# A nanobody interface with a DUF4176 protein

The target is a DUF4176 domain-containing protein from Bacilli, possibly just one domain of it: MLPIGSVVYLKEGNQKLMILNRAPLLTVNGMQKYVDYSACEFPKGLVPEEVYYFNEEDIDKVIYMGLQDEDEKRFEELYNVWRKENETRIPQAKIVKNSSGNIELQ

The binder is a nanobody (VHH), starting from this sequence: EVQLQASGGGLVQAGGSLRLSCAASGSISAIQVMAWYRQSPGKERELVAKSDFGGTSYADSVKGRFTISNDAAKNTVDLQMNSLKPEDTAVYYCNAVILSPRGRGFLEYKVWGQGTQVTVSS

Computed backbone of the complex, before any changes:
Amino acid sequence: MLPIGSVVYLKEGNQKLMILNRAPLLTVNGMQKYVDYSACEFPKGLVPEEVYYFNEEDIDKVIYMGLQDEDEKRFEELYNVWRKENETRIPQAKIVKNSSGNIELQ
Amino acid sequence: EVQLQASGGGLVQAGGSLRLSCAASGSISAIQVMAWYRQSPGKERELVAKSDFGGTSYADSVKGRFTISNDAAKNTVDLQMNSLKPEDTAVYYCNAVILSPRGRGFLEYKVWGQGTQVTVSS
């Protein structure tokens, strides 16, 4: 799990993104699901309604690793407990390329 | 890109009912929020009803009279308007917060539909 403040490129993307949140919730086909990250454009910063959502597997490169301190370690431990307790009720949404080459959220 | 089409407006007597519908088309992205706004002459656009995963919410002036409902399979949201008053006369607009692909990720943004006129006569 990448800490907040990490800067990445996505696969098939050309925009630097800075990670803001871990496990944000989305509505997908009427169901609540999570993805690994939300992010803003780097170095632009957070602009309302310009937030990106993706999973670890969708990352091409990690350019910068954010701060990893005791609070970050505690957050990661709590997050892993939450995922195990909720994985059936709140599944992970997947970002897939369909047969037409279009990117879908499943 | 995603387009929103609002329909169902018209002229109705006070105390009557109308059902507005908003359909999203041209998108393979997920819809996060659907909402209805209205704008009366000389006033600013105001939120009337909102539907998201957390449920529904309403402006105080319409609580108990209006009901927002959605059909996720058809990407539509309806606004059932009962016990209509002349004060409800306005152009009604639907709005959505949607996700659009950006590389192997999604960008969140807002889309507005064209308005539909609702006129309530006394």
């Amino acid at each position: 799990m990448l800490p907040i403040g990490s800067v990445v490129y996505l696969k098939e993307g050309n925009q630097k993104l800075m990670i803001l949140n871990r496990a944000p919730l989305l509505t997908v086909n009427g169901m609540q699901k999570y993805v690994d990250y939300s992010a803003c454009e780097f170095p632009k910063g957070l602009v309302p309604e310009e937030v990106y959502y993706f999973n670890e597997e969708d990352i091409d490169k990690v350019i910068y690793m954010g701060l990893q301190d005791e609070d970050e370690k505690r957050f990661e431990e709590l997050y892993n407990v939450w995922r195990k307790e909720n994985e059936t009720r709140i599944p992970q949404a997947k970002i897939v390329k369909n047969s037409s080459g279009n990117i879908e959220l499943q | 890109e995603v387009q929103l089409q609002a329909s169902g407006g018209g002229l109705v007597q006070a105390g009557g009912s109308l059902r507005l519908s908003c359909a999203a088309s041209g998108s393979i992205s997920a819809i996060q929020v659907m909402a209805w706004y209205r704008q009366s002459p000389g006033k600013e656009r105001e939120l009337v009803a909102k539907s998201d995963f957390g449920g529904t919410s309403y402006a105080d002036s319409v609580k108990g009279r209006f009901t927002i409902s959605n059909d996720a399979a058809k990407n539509t949201v309806d606004l059932q308007m009962n016990s209509l008053k002349p004060e409800d006369t306005a152009v009604y607009y639907c709005n959505a917060v949607i996700l659009s692909p950006r590389g192997r990720g999604f960008l969140e943004y807002k889309v507005w539909g064209q308005g539909t006129q609702v006129t309530v006569s006394s």

Numbering is sequential along each chain, with no antibody scheme. The binder's CDR3 runs along the target strand containing V51, Y52 and Y53, and reaches the target's K11–E12 loop and its C-terminal residues from I95 to L105. CDR1 and CDR2 meet the target between L26 and Q32.

All structures and outcomes here are computed predictions, untested by experiment. Each step modifies the parent sequence, the best design so far, and is compared with it.

## CDR3 along the central strand

Step 1 changes L to I at position 99, where the binder's leucine rests against target L26 and Y53. The variant is inferior by the score. Isoleucine keeps L26 but loses Y53, which suggests that branching near the backbone spans this hydrophobic patch less well.

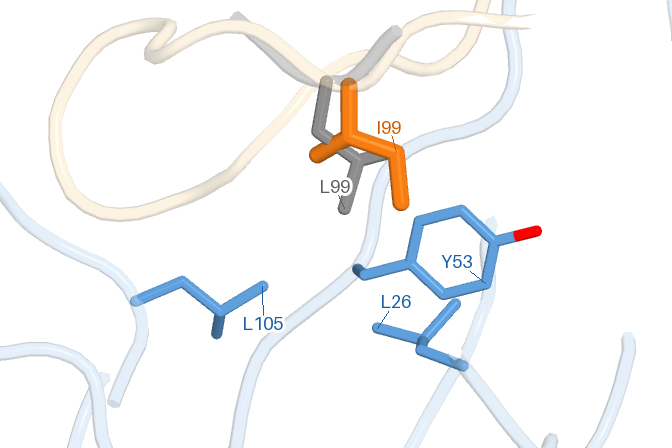
L to I at position 99 near target L26, Y53 and L105, with the old side chain gray, the new one orange and target residues blue. The close-ups each come from a single predicted structure, whose polar contacts are dashed; a bond that most other predictions lack is treated as absent in the text.

Step 2 combines L to Y at position 99 with K to R at position 110. The leucine touches target L26 and Y53, and the lysine lies against target E49. By the score, the pair is far inferior, and no reliable pose emerges. Tyrosine may crowd the leucine's space, but the two effects cannot be separated.

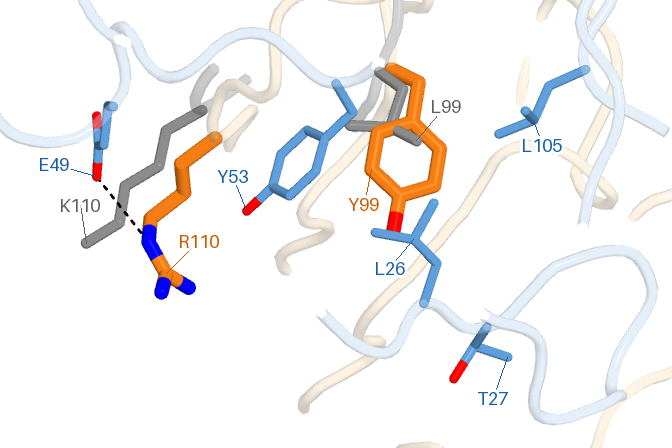
L to Y at position 99 and K to R at position 110, with target L26, E49 and Y53.

Step 3 changes R to L at position 102, which leans on target Y52. The result is inferior by the score. Leucine still touches Y52, so the contacts leave this unexplained, though arginine's positive charge may suit the aromatic ring better.

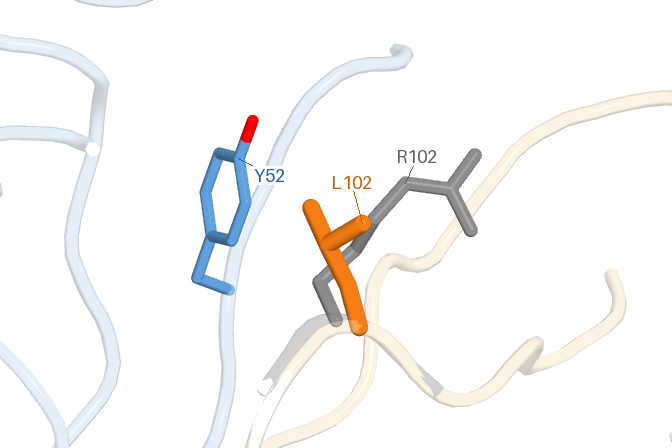
R to L at position 102 beside target Y52.

Step 4 makes two changes, G to I at position 103 and E to F at position 108. The glycine grazes target K11, E12, G13 and I103, while the glutamate pairs its backbone with target V51 and rests on target Y53. This design is far inferior by the score and cannot be placed with confidence. Either added hydrophobic group could be responsible.

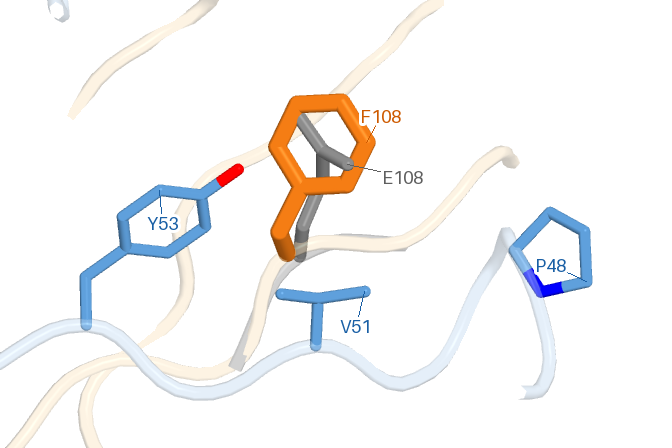
E to F at position 108 near target P48, V51 and Y53.

Step 5 changes only E to W at position 108, at the same contact with target V51 and Y53. It is inferior by the score, and its pose is uncertain. A large ring may be hard to accommodate where the two backbones pair.

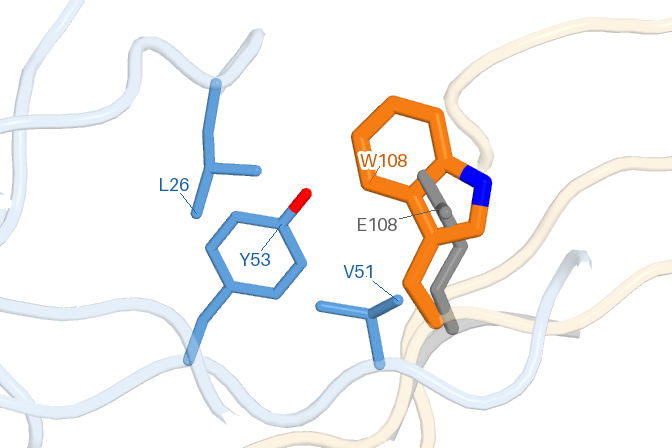
E to W at position 108 near target L26, V51 and Y53.

## The K11 loop and the CDR2 edge

Step 6 changes R to S at position 104. The arginine touches target K11, E12 and D58, forms a salt bridge with E12, and hydrogen-bonds to the backbones of target K11 and I95. The score rates the variant inferior. Serine holds only K11, although binder R102 gains a hydrogen bond to target Y52. Lost reach and charge in an acidic neighborhood are the likely cost.

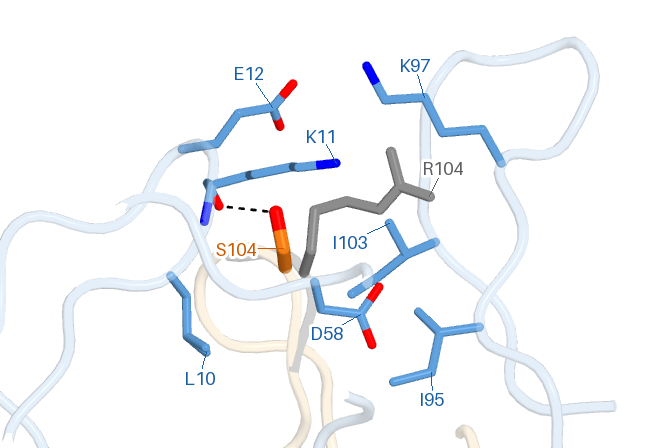
R to S at position 104 among target K11, E12, D58 and I95.

Step 7 changes F to Y at position 53, a CDR2 residue lying against target M31 and Q32. The two designs are about level by the score, so phenylalanine stays. Tyrosine additionally touches target T27 and G30, showing that more contacts need not improve a prediction.

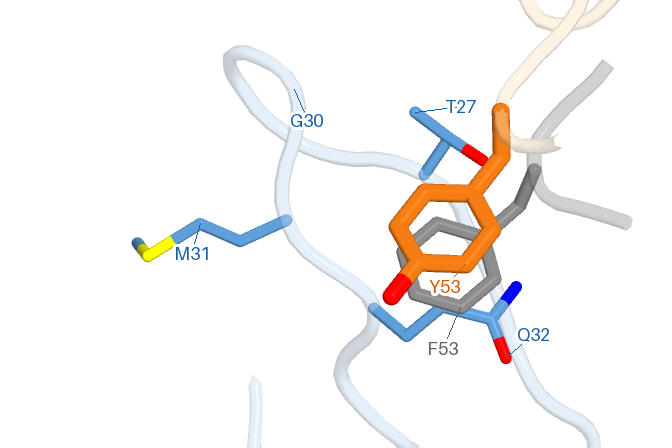
F to Y at position 53 beside target T27, G30, M31 and Q32.

## Charges beside the acidic loops

Step 8 changes E to Q at position 108, which meets target V51 and Y53. The variant is superior by the score and becomes the parent sequence. Glutamine keeps both contacts and adds a backbone hydrogen bond with target E50. It probably relieves repulsion from target E49 and E50 while preserving glutamate's slim shape, which the aromatic replacements lack.

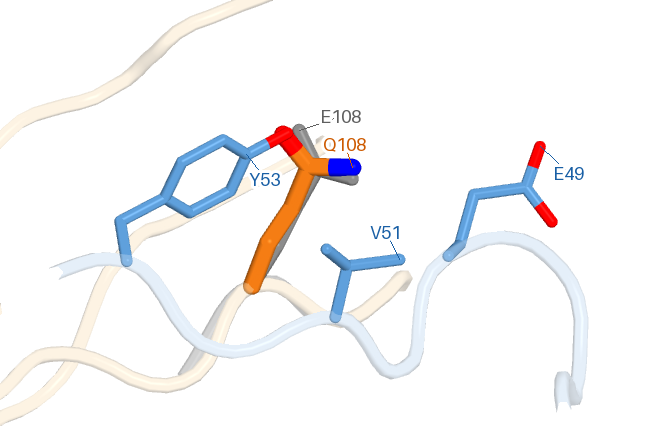
E to Q at position 108 near target E49, V51 and Y53.

Step 9 tries R to S at position 104 in this new background, where arginine touches target K11, E12 and D58 and keeps its salt bridge with E12. By the score, it is again inferior. Serine hydrogen-bonds to the backbones of K11 and D58 but loses E12, so short polar contacts apparently cannot replace the long charged side chain.

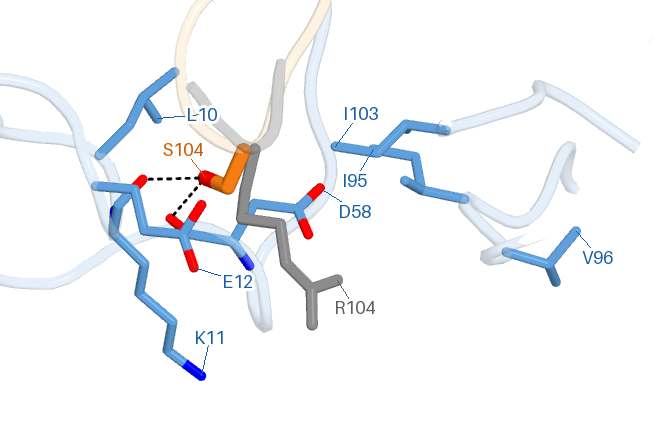
R to S at position 104 with target K11, E12 and D58.

Step 10 changes K to S at position 110, whose lysine now forms a salt bridge with target E49. The outcome is about even by the score, and lysine is retained. Serine hydrogen-bonds to E49, which may be an adequate substitute.

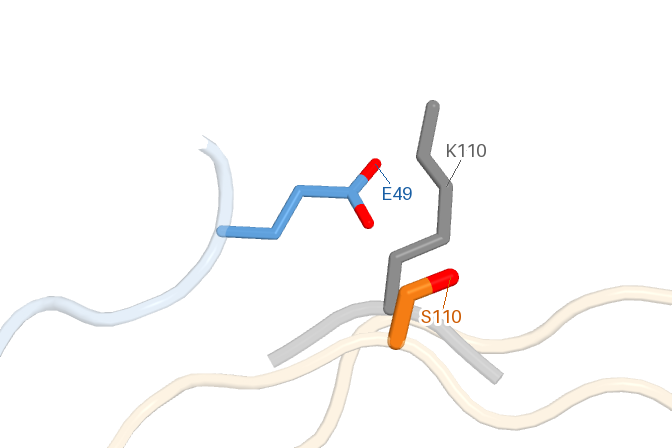
K to S at position 110 beside target E49.

## CDR3 between Y53 and the C-terminal strands

Step 11 pairs L to R at position 99 with G to K at position 105. The leucine contacts target L26 and Y53, and the glycine brushes target L10, Y53, F54 and I95. The combination is far inferior by the score, with no dependable pose. Both changes bring long charged chains to largely hydrophobic surfaces, so either could be at fault.

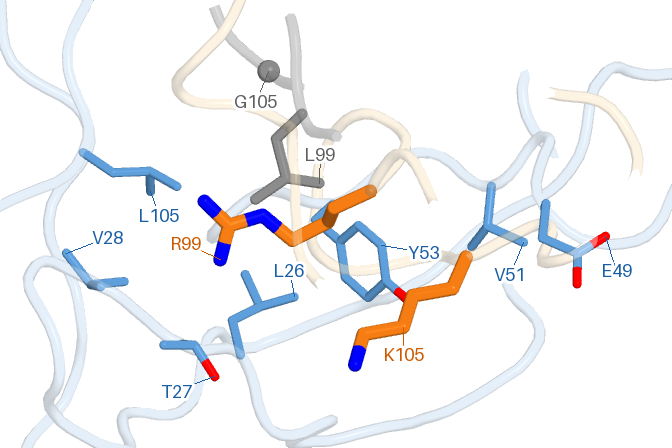
L to R at position 99 and G to K at position 105, laid onto the earlier design's pose near target L26, V51 and Y53.

Step 12 pairs V to I at position 97 with F to L at position 106. The valine has no lasting target contact. The phenylalanine pairs its backbone with target Y53 and touches target I95, I103, E104 and L105. Superior by the score, this design becomes the parent sequence.

Binder L106 keeps the backbone pairing and the contacts with I95 and L105, and binder S29 gains a hydrogen bond to the backbone of target I103. Binder I97 still makes no steady contact. Leucine may let the surfaces settle together, or isoleucine may support the loop, but neither change is tested alone.

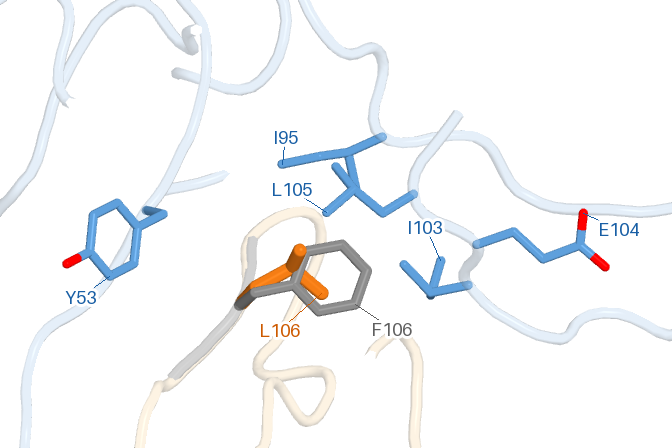
F to L at position 106 among target Y53, I95, I103, E104 and L105.

Step 13 changes G to K at position 103, which lightly touches target K11, E12, G13 and I103. By the score, the variant is far inferior. Lysine makes little contact itself. Binder R104 gains a salt bridge with target D58 but loses E12 and its backbone bond with K11, and the S29 bond also goes. Despite small gains elsewhere, the loop seems to need glycine's compactness or flexibility, which would fit step 4 too.

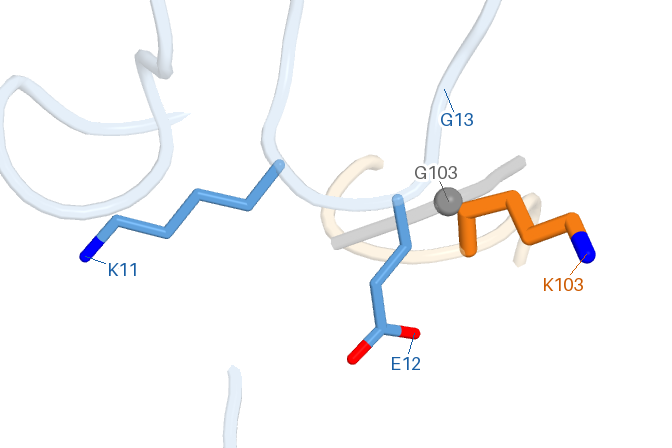
G to K at position 103 near target K11, E12 and G13.

Step 14 combines P to L at position 101 with R to V at position 104. Proline rests on target I103, while arginine touches target K11, E12 and D58 and bonds to the K11 and I95 backbones. The pair is inferior by the score. Leucine adds contact with I95, but valine loses E12 and both hydrogen bonds, and the S29 bond disappears. The serine variants point toward the missing arginine, though proline's loss may also count.

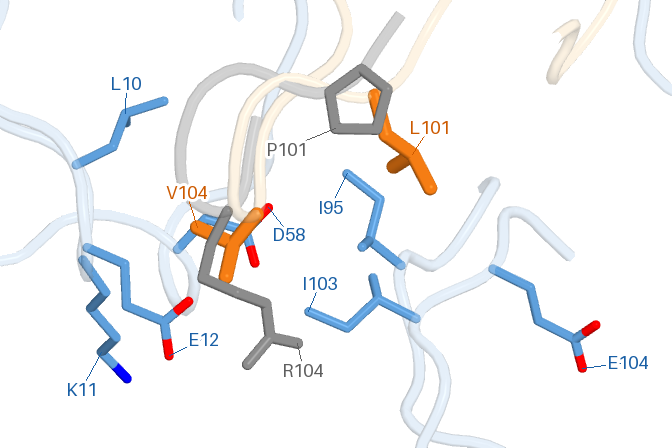
P to L at position 101 and R to V at position 104, with target K11, E12, D58, I95 and I103.

## The edges at E49 and T27–Q32

Step 15 revisits K to S at position 110, where lysine still forms its salt bridge with target E49. The score is essentially unchanged, and the parent sequence stands. This time serine scarcely reaches E49, suggesting that this contact contributes little.

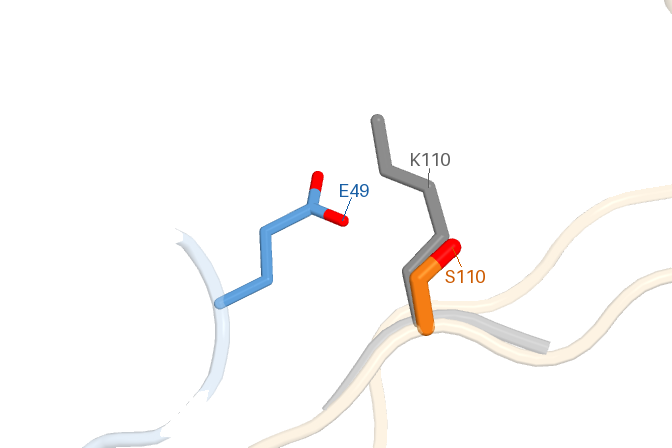
K to S at position 110 near target E49.

Step 16 makes F to W at position 53 and P to Y at position 101. The phenylalanine now touches target T27 and Q32, and the proline target I103. The design proves inferior by the score. Tryptophan trades T27 for target G30 and M31, while tyrosine adds target E104 and L105, including a hydrogen bond to the L105 backbone. The S29 bond is lost, as is binder L107's contact with target V51, so one or both rings may displace neighboring residues.

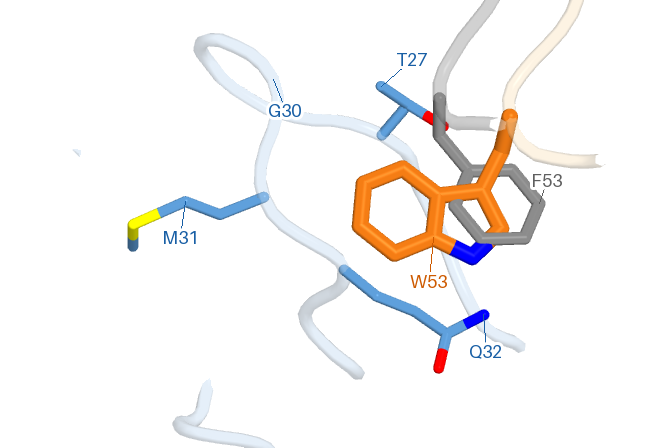
F to W at position 53 beside target T27, G30, M31 and Q32.

Step 17 makes F to I at position 53 and Y to W at position 109. The phenylalanine lies on target T27 and Q32, and the tyrosine just grazes target E49. By the score, the result is inferior. Isoleucine exchanges Q32 for target G30 and M31, and tryptophan remains marginal at E49. The contacts do not reveal which change is costly.

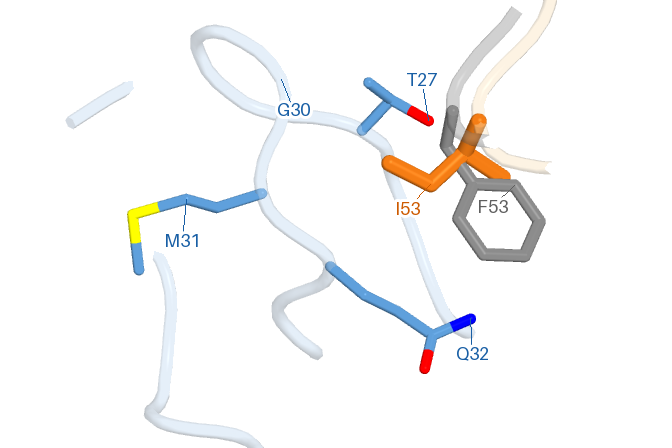
F to I at position 53 beside target T27, G30, M31 and Q32.

## The interface as a whole

The best design is the one from step 12: EVQLQASGGGLVQAGGSLRLSCAASGSISAIQVMAWYRQSPGKERELVAKSDFGGTSYADSVKGRFTISNDAAKNTVDLQMNSLKPEDTAVYYCNAIILSPRGRGLLQYKVWGQGTQVTVSS

It carries E to Q at position 108, V to I at position 97 and F to L at position 106. It is far superior to the start by the score, although its predicted interface is only moderately confident.

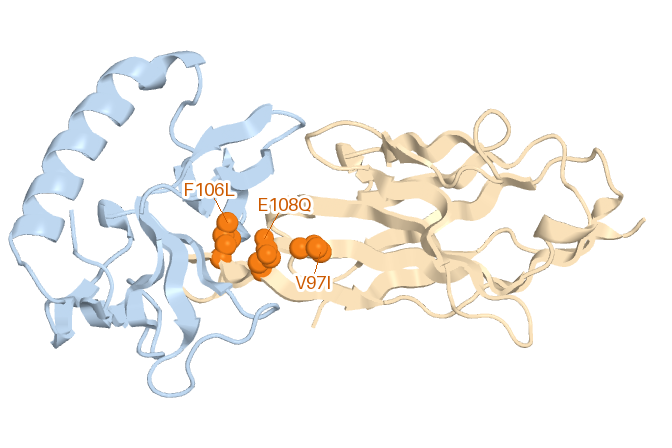
The final complex, with the target pale blue, the binder pale orange and side chains that differ from the start as orange spheres.

The predictions favor a CDR3 whose backbone pairs with target V51 and Y53 through binder positions 108 and 106. At 108 they prefer neutral, slender glutamine to glutamate or a large ring. Leucine suits 99, across target L26 and Y53, and leucine at 106, against target I95 and L105, is favored together with isoleucine at 97. Arginine is preferred at 102, on target Y52, and at 104, among target K11, E12 and D58.

At the edges, binder position 53 accepts phenylalanine or tyrosine, and 110 accepts lysine or serine. The predictions argue against shortening R104 or replacing G103. Binder P101 and G105 are also worth keeping, though they are replaced only in paired changes. Above all, avoid adding bulk to CDR3 merely to gain contacts.